# Shaping a minibinder against SSU72

The target is the RNA polymerase II subunit A C-terminal domain phosphatase SSU72, from flowering plants (Mesangiospermae).

Target sequence: MKLRYAMVCSSNQNRSMESHFLLKREGFDVASYGTGQHVKLPGPSIREPNVYDFGTPYKQMFDDLRRKDVELYKRNGILPMLKRNLGVKLAPQRWQDNAADGPFDVVITFEEKVFDLVLEDLHNRNQVLLKPVLVINLEVKDNHEEAAIGGRLALILCQELDATENWEDTIDDIINNFEKQHRRKLLYSISFY

Starting binder sequence: SEEEFRRILEAWIEENYGRTVKNIVDYFPIFLAWAERQGIPYILAQRVASDVYREAKRRGALR

Co-folded model of the target and the binder:
């Protein structure tokens, strides 16, 4: 039976979308989400971020930022990123607002705060199915270079999970070998639907 | 304290693994239910549960 994957970061723009793109290209059953209150993208300064609501189409963000300052958003990689994103799906989706999309078998988060938010949200739902979900955190800095590395690592990890018949029996070995081979620390936990 | 509660869990998993607890999926709900009754914050309980299970597995204490 094919596993269903969710890639989750804060704004559903960079880390979760790079990994979503890579997994989708490889034929995985994959979705992606953000846990933030809003979608935040870099602006002219740290005090001037571009803020959008979840559900705002990536195309609309692309057109808006190109109109505001095409040279800045080309240079900082945001326009290429948004173009990649709109080829994957219409708009960023909020994890907490899309409970009906599950159940997922595996959730990968890219920062510890998001890992905690996903576990808390799952805990606060009704666990009617009693179906396990494996939640894994792979810490990735939110920049384009690190997201590209993190996306490839997430793909490798998901390929290893897909190759096993029952991850429940082998997850410790998969995690430990991954940490050794790639020199990356993973957190993981089990929740239920 | 976290250290005391970690020690209790370590003893429990070593006694019960292979009998009533067969894998990580059996372990988590039992521990998390106990932790909730003790008033332990959920995220802390999740982290401790994961750490204890991984350490016991690495030591070969679980079958």
């Amino acid at each position: 039976m094919k596993l269903r994957y969710a890639m989750v970061c804060s704004s559903n723009q960079n880390r979760s979308m790079e990994s979503h793109f890579l997994l989708k290209r490889e034929g995985f059953d994959v979705a992606s989400y953000g846990t933030g209150q809003h979608v935040k993208l870099p602006g002219p300064s740290i005090r001037e971020p571009n803020v959008y609501d979840f559900g705002t189409p990536y195309k609309q963000m692309f057109d808006d930022l190109r109109r505001k300052d095409v040279e800045l958003y080309k240079r900082n990689g945001i326009l290429p990123m948004l173009k990649r994103n709109l080829g994957v799906k219409l708009a960023p989706q909020r994890w907490q607002d899309n409970a009906a999309d599950g159940p997922f078998d595996v959730v990968i988060t890219f920062e510890e705060k998001v890992f905690d938010l996903v576990l808390e949200d799952l805990h606060n739902r009704n666990q009617v199915l009693l179906k396990p979900v494996l939640v894994i955190n792979l810490e990735v800095k939110d920049n384009h270079e690190e997201a590209a590395i993190g996306g490839r690592l997430a793909l490798i990890l998901c390929q290893e999970l897909d190759a096993t018949e029952n991850w429940e029996d082998t997850i410790d070995d998969i995690i430990n070998n991954f940490e050794k081979q790639h020199r990356r620390k993973l957190l993981y936990s089990i929740s239920f639907y | 304290s976290e250290e005391e509660f970690r020690r209790i869990l370590e003893a429990w998993i070593e006694e019960n693994y292979g009998r009533t607890v067969k894998n990580i999926v059996d372990y988590f709900p039992i521990f998390l239910a106990w932790a909730e009754r003790q008033g332990i914050p959920y995220i802390l309980a999740q982290r401790v549960a994961s750490d204890v299970y991984r350490e016991a597995k690495r030591r070969g204490a679980l079958r």

Every structure and every change in binding described here is a prediction, not a measurement.

## The third helix and the target's strand

What happens with A49S, which adds a hydroxyl to the binder's third helix?

Result: The design comes out far ahead in the prediction and becomes the parent sequence. Neither Ala49 nor Ser49 holds a steady contact with the target, so any benefit may be indirect. Nearby, the binder's Gln46 gains a backbone hydrogen bond to the target's Ser189, and Ser50 settles against Tyr188, while contacts with the target's Phe115 and Leu119 thin out. The helix may sit slightly differently along the strand.

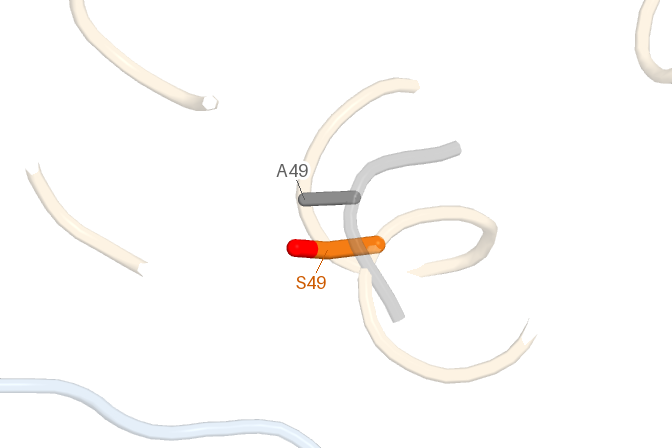
A49S, with no target residue near enough to draw; close-ups show old side chains in gray, new ones in orange and target residues in blue. Here and below, any dashes link polar atoms that lie close in one sampled model; some don't hold up in repeat predictions, and the text doesn't count them.

What about S50K, one position along?

Result: This mutation is expected to reduce affinity sharply and is dropped. The binder's Ser50 hydrogen-bonds to the backbone of the target's Tyr188. Lys50 lies against Leu187 and Tyr188 but loses that bond, suggesting that a short polar side chain suits this close approach.

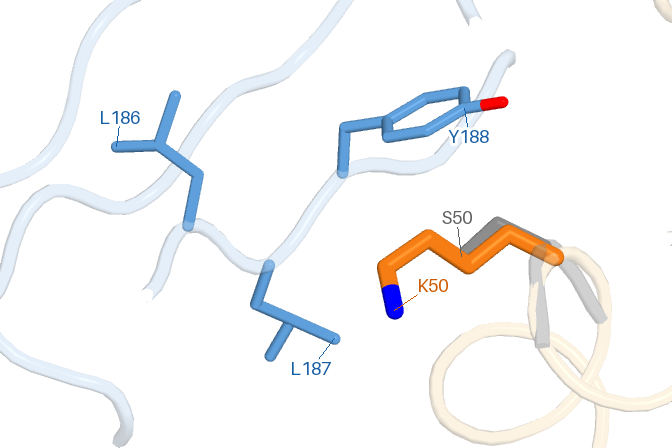
S50K beside the target's Leu186, Leu187 and Tyr188.

How does the same helix fare with the hydrophobic pair I43W/Q46L?

Result: It falls far behind in the prediction, and the parent sequence stays. The binder's Ile43 rests against the target's Asp116 and Glu120, whereas Trp43 only grazes Asp116. Leu46 keeps Gln46's contact with the target's Leu119 but loses its hydrogen bonds to Ser189 and the Ile190 backbone. Leucine has no amide to satisfy the strand's polar groups, a plausible cost, though either mutation could be responsible.

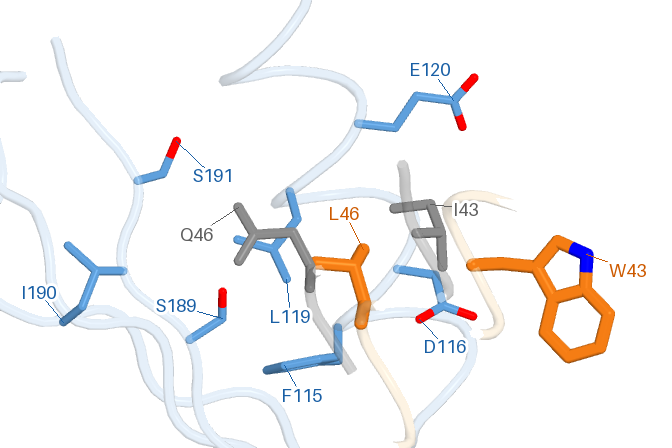
I43W/Q46L with the target's Asp116, Leu119, Glu120, Ser189 and Ile190.

## The second helix and the polar face beside it

What does W12F/I24R do, changing the binder's first and second helices together?

Result: The pair is expected to help and joins A49S in the parent sequence. Position 12 has no steady target contact before or after. Ile24 touches the target's Tyr188, while Arg24 reaches Ile171, Asp172 and Ile190 and hydrogen-bonds to Ser189. Arginine's long hydrocarbon stem and polar tip seem suited to this mixed surface, although Phe12 could contribute from within the binder.

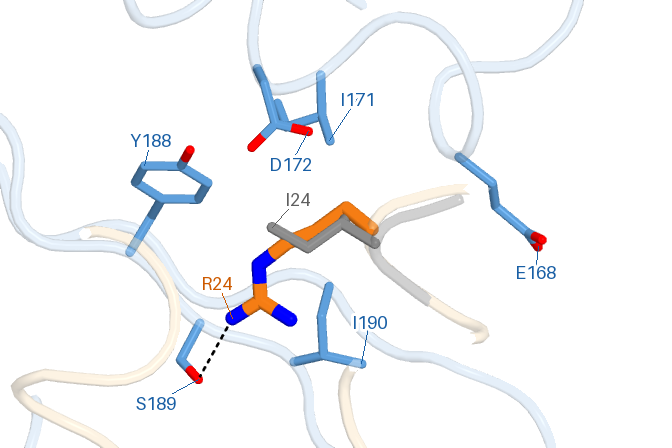
I24R among the target's Ile171, Asp172, Tyr188, Ser189 and Ile190.

Does K22P/F28I, in the binder's second helix and the loop before it, make a difference?

Result: Predicted binding is essentially unchanged, and the pair is not kept. Lys22 brushes the target's Asp169, and Pro22 has no steady partner. Ile28 retains Phe28's contact with the target's Ile190 and adds Phe192. An even outcome could conceal opposing effects.

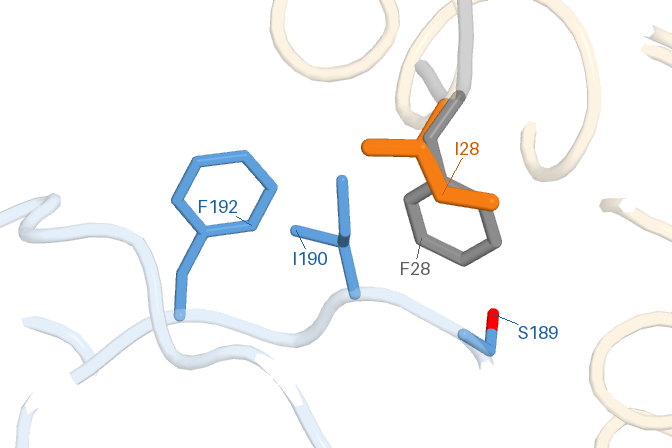
F28I next to the target's Ser189, Ile190 and Phe192.

What follows from V25A/R54W, which shrinks a second-helix residue and makes a third-helix residue aromatic?

Result: The pair is expected to hurt badly and is discarded. In the parent sequence, Val25 nestles among the target's Pro132, Trp167, Glu168 and Phe192. Arg54 forms a salt bridge with the target's Glu179 and hydrogen-bonds to Asn176 and Tyr188. Alanine offers less surface and tryptophan no charge, but the mutant cannot be placed reliably on the target, so its contacts offer no explanation.

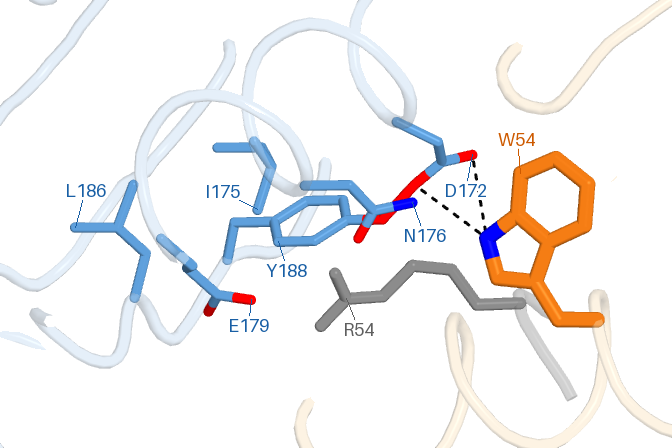
R54W with the target's Asn176, Glu179 and Tyr188.

And F28Y/S49A, which adds one hydroxyl to the binder and removes another?

Result: This design comes out behind in the prediction and is set aside. Tyr28 keeps the contact with the target's Ile190 and adds Ser189, which position 49 only skims as either serine or alanine. The binder's Arg24 and Tyr53 pack less against the target's Asp172, though Arg24 gains a salt bridge to it. Undoing A49S is a likely cost, given its earlier effect, but Tyr28 may share the blame.

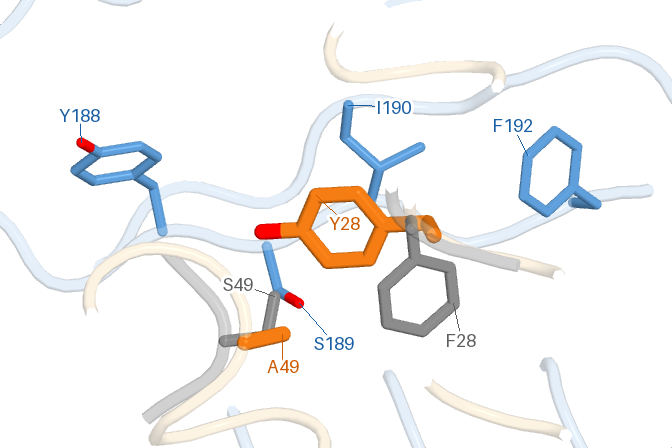
F28Y/S49A near the target's Tyr188, Ser189, Ile190 and Phe192.

## Around the target's acidic helices

How does the binder respond to V25T/R54E?

Result: A large drop in affinity is expected, so the parent sequence stands. Thr25 is about valine's size but more polar, and it keeps only faint contact with the target's Glu168 and Ile190. Glu54 loses the salt bridge and hydrogen bonds of Arg54, merely brushing Asn176 and Tyr188. A polar group in a largely hydrophobic patch and an acid facing an acidic helix could both be costly.

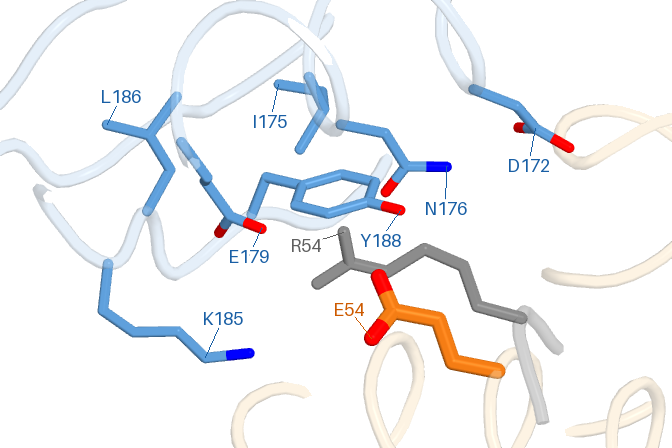
R54E with the target's Asp172, Asn176, Glu179 and Tyr188.

What if S50R/R54A moves the binder's arginine one helical turn earlier?

Result: The prediction puts this design far behind, and it is not kept. Arg50 takes over the salt bridge to the target's Glu179 and the hydrogen bond to Asn176, while Ala54 has no steady contact. However, as with Lys50, the bond to the Tyr188 backbone disappears. Recovering the arginine's partners apparently cannot replace having both Ser50 and Arg54.

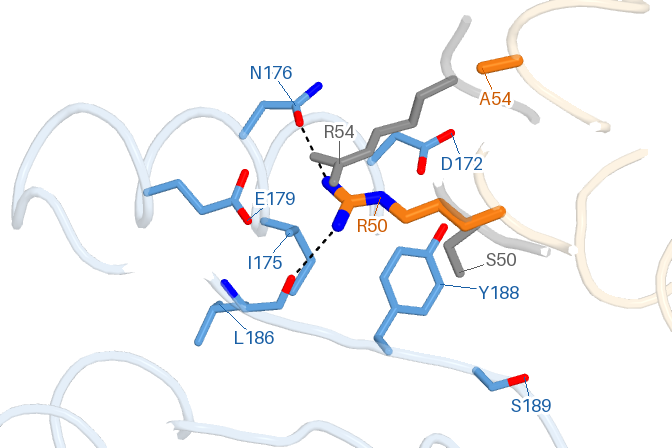
S50R/R54A with the target's Asn176, Glu179, Leu186 and Tyr188.

What does the loop mutation K22P do by itself?

Result: It is expected to hurt and is left out. The binder loses its light touch on the target's Asp169, and neighboring Asn23 loses contact with Glu168. Proline may constrain the loop, and it removes a positive charge near acidic residues. Since K22P/F28I comes out even, Ile28 probably offsets this cost.

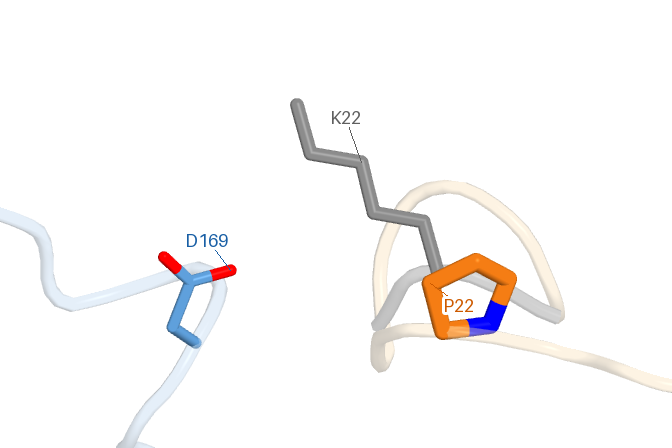
K22P beside the target's Asp169.

Where does I43R/R54K, with two basic replacements in the third helix, leave the design?

Result: It lands far behind the parent sequence in the prediction and is dropped. Arg43 gains salt bridges to the target's Asp116 and Glu120. Lys54 still touches Tyr188 but lacks the hydrogen bonds and the Glu179 salt bridge of Arg54. Positive charge alone may not replace arginine's reach and its broad hydrogen-bonding tip, though Arg43 could carry a cost of its own.

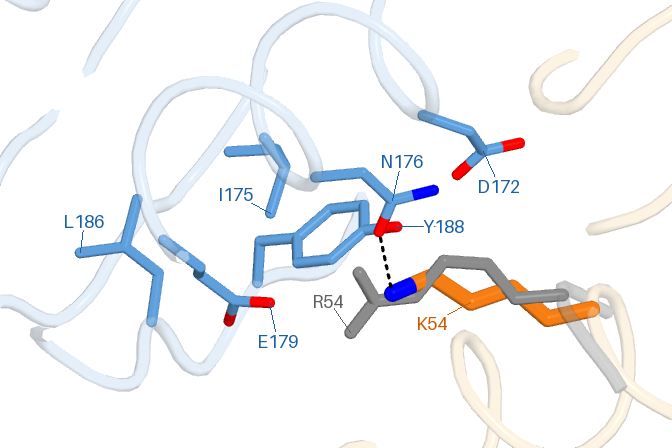
R54K with the target's Asn176, Glu179 and Tyr188.

What comes of Y53K/R54N, at adjacent positions on that helix?

Result: Affinity is expected to fall steeply, and neither mutation is retained. The pair removes Tyr53's ring, which rests on the target's Asp172, and replaces Arg54 with a short, neutral amide. The modelled complex is too uncertain to show what either new residue does.

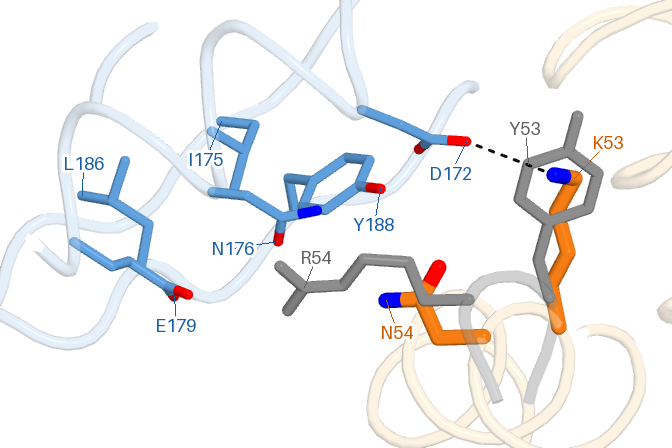
Y53K/R54N with the target's Asp172, Asn176, Glu179 and Tyr188.

How about R24G/R54Y, which replaces an arginine in each of the binder's contacting helices?

Result: This pair is expected to hurt greatly, leaving the parent sequence in place. Gly24 makes a backbone hydrogen bond to the target's Asp172 but has no side chain to reach Ile171, Ser189 or Ile190. Tyr54 lies against Tyr188 without arginine's polar bonds. Both losses are plausible causes, and glycine may also loosen the helix.

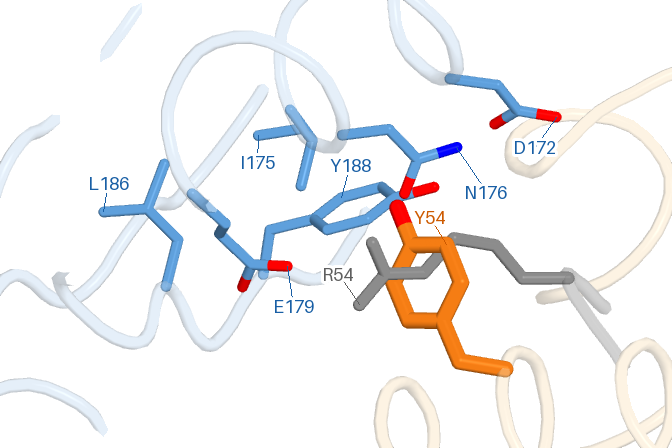
R54Y with the target's Asn176, Glu179 and Tyr188.

## The patch around the target's Ile190 and Phe192

What is the effect of F28M/P29V in the binder's second helix?

Result: The pair is expected to enhance affinity and enters the parent sequence. Met28 touches the target's Phe192 as well as Ile190, and Val29 keeps Pro29's contact with Phe192. Like Ile28, and unlike Phe28 or Tyr28, methionine spans both residues, hinting that a nonaromatic side chain fits better. Valine also restores a backbone NH to the helix, so the credit cannot be divided.

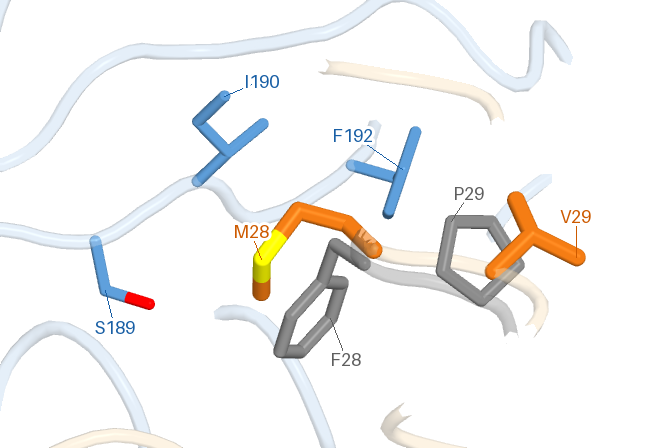
F28M/P29V against the target's Ser189, Ile190 and Phe192.

What does V25I/R54D do to this parent sequence?

Result: It comes out behind in the prediction and is not adopted. Ile25 keeps valine's contacts with the target's Pro132, Glu168 and Phe192 and adds Trp167 and Ile190. Asp54 loses the Glu179 salt bridge and sits near the like-charged Asp172. That repulsion may outweigh any gain from the extra packing, but Ile25 is untested alone.

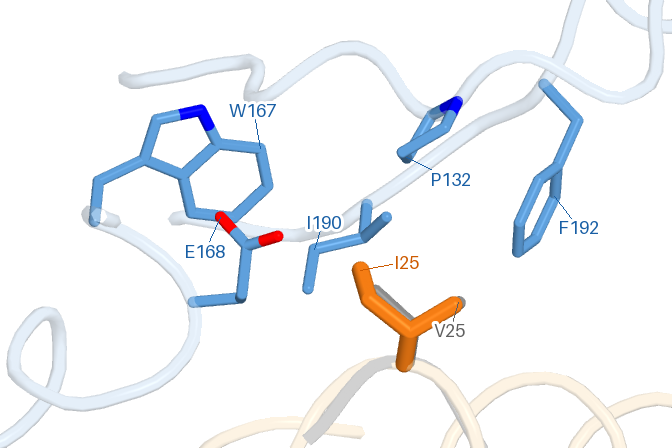
V25I among the target's Pro132, Trp167, Glu168, Ile190 and Phe192.

## What the target asks of a binder

The best design carries W12F/I24R/F28M/P29V/A49S and comes out far ahead of the start in the prediction, with a confidently modelled interface.

Final binder sequence: SEEEFRRILEAFIEENYGRTVKNRVDYMVIFLAWAERQGIPYILAQRVSSDVYREAKRRGALR

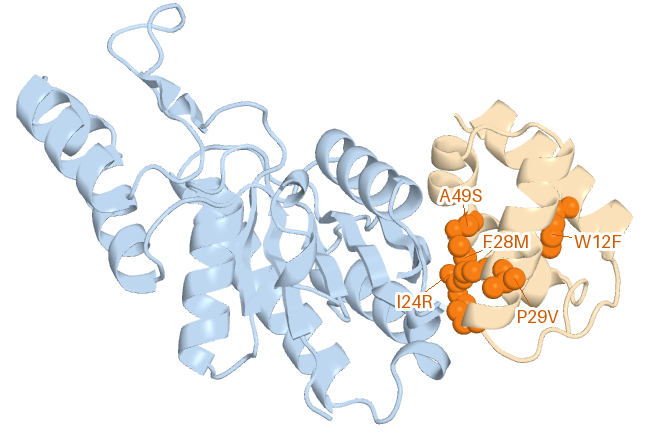
The final complex, with the target in pale blue, the binder in pale orange and side chains that differ from the start as orange spheres.

Along the target's strand from Tyr188 to Ile190, the predictions favor hydrogen-bonding side chains: Gln46, Ser50 and Ser49, which bonds to Ser189 in the final model. Around the target's Pro132, Ile190 and Phe192, they favor nonaromatic hydrophobic residues such as Val25, Met28 and Val29.

Facing the target's acidic helices, they favor Arg24 at Asp172 and Arg54 at Glu179, with Tyr53 alongside. The binder's Ile43 rests on Asp116 and Glu120, and Arg47, never varied, forms salt bridges with Glu112 and Asp116.

The predictions argue against long basic residues at binder position 50, proline at 22 and, less directly, hydrophobic replacement of Gln46 or a smaller or polar residue at 25. Every design that replaces Arg54 falls behind in the prediction, though each also carries a second mutation. New salt bridges elsewhere do not make up the difference.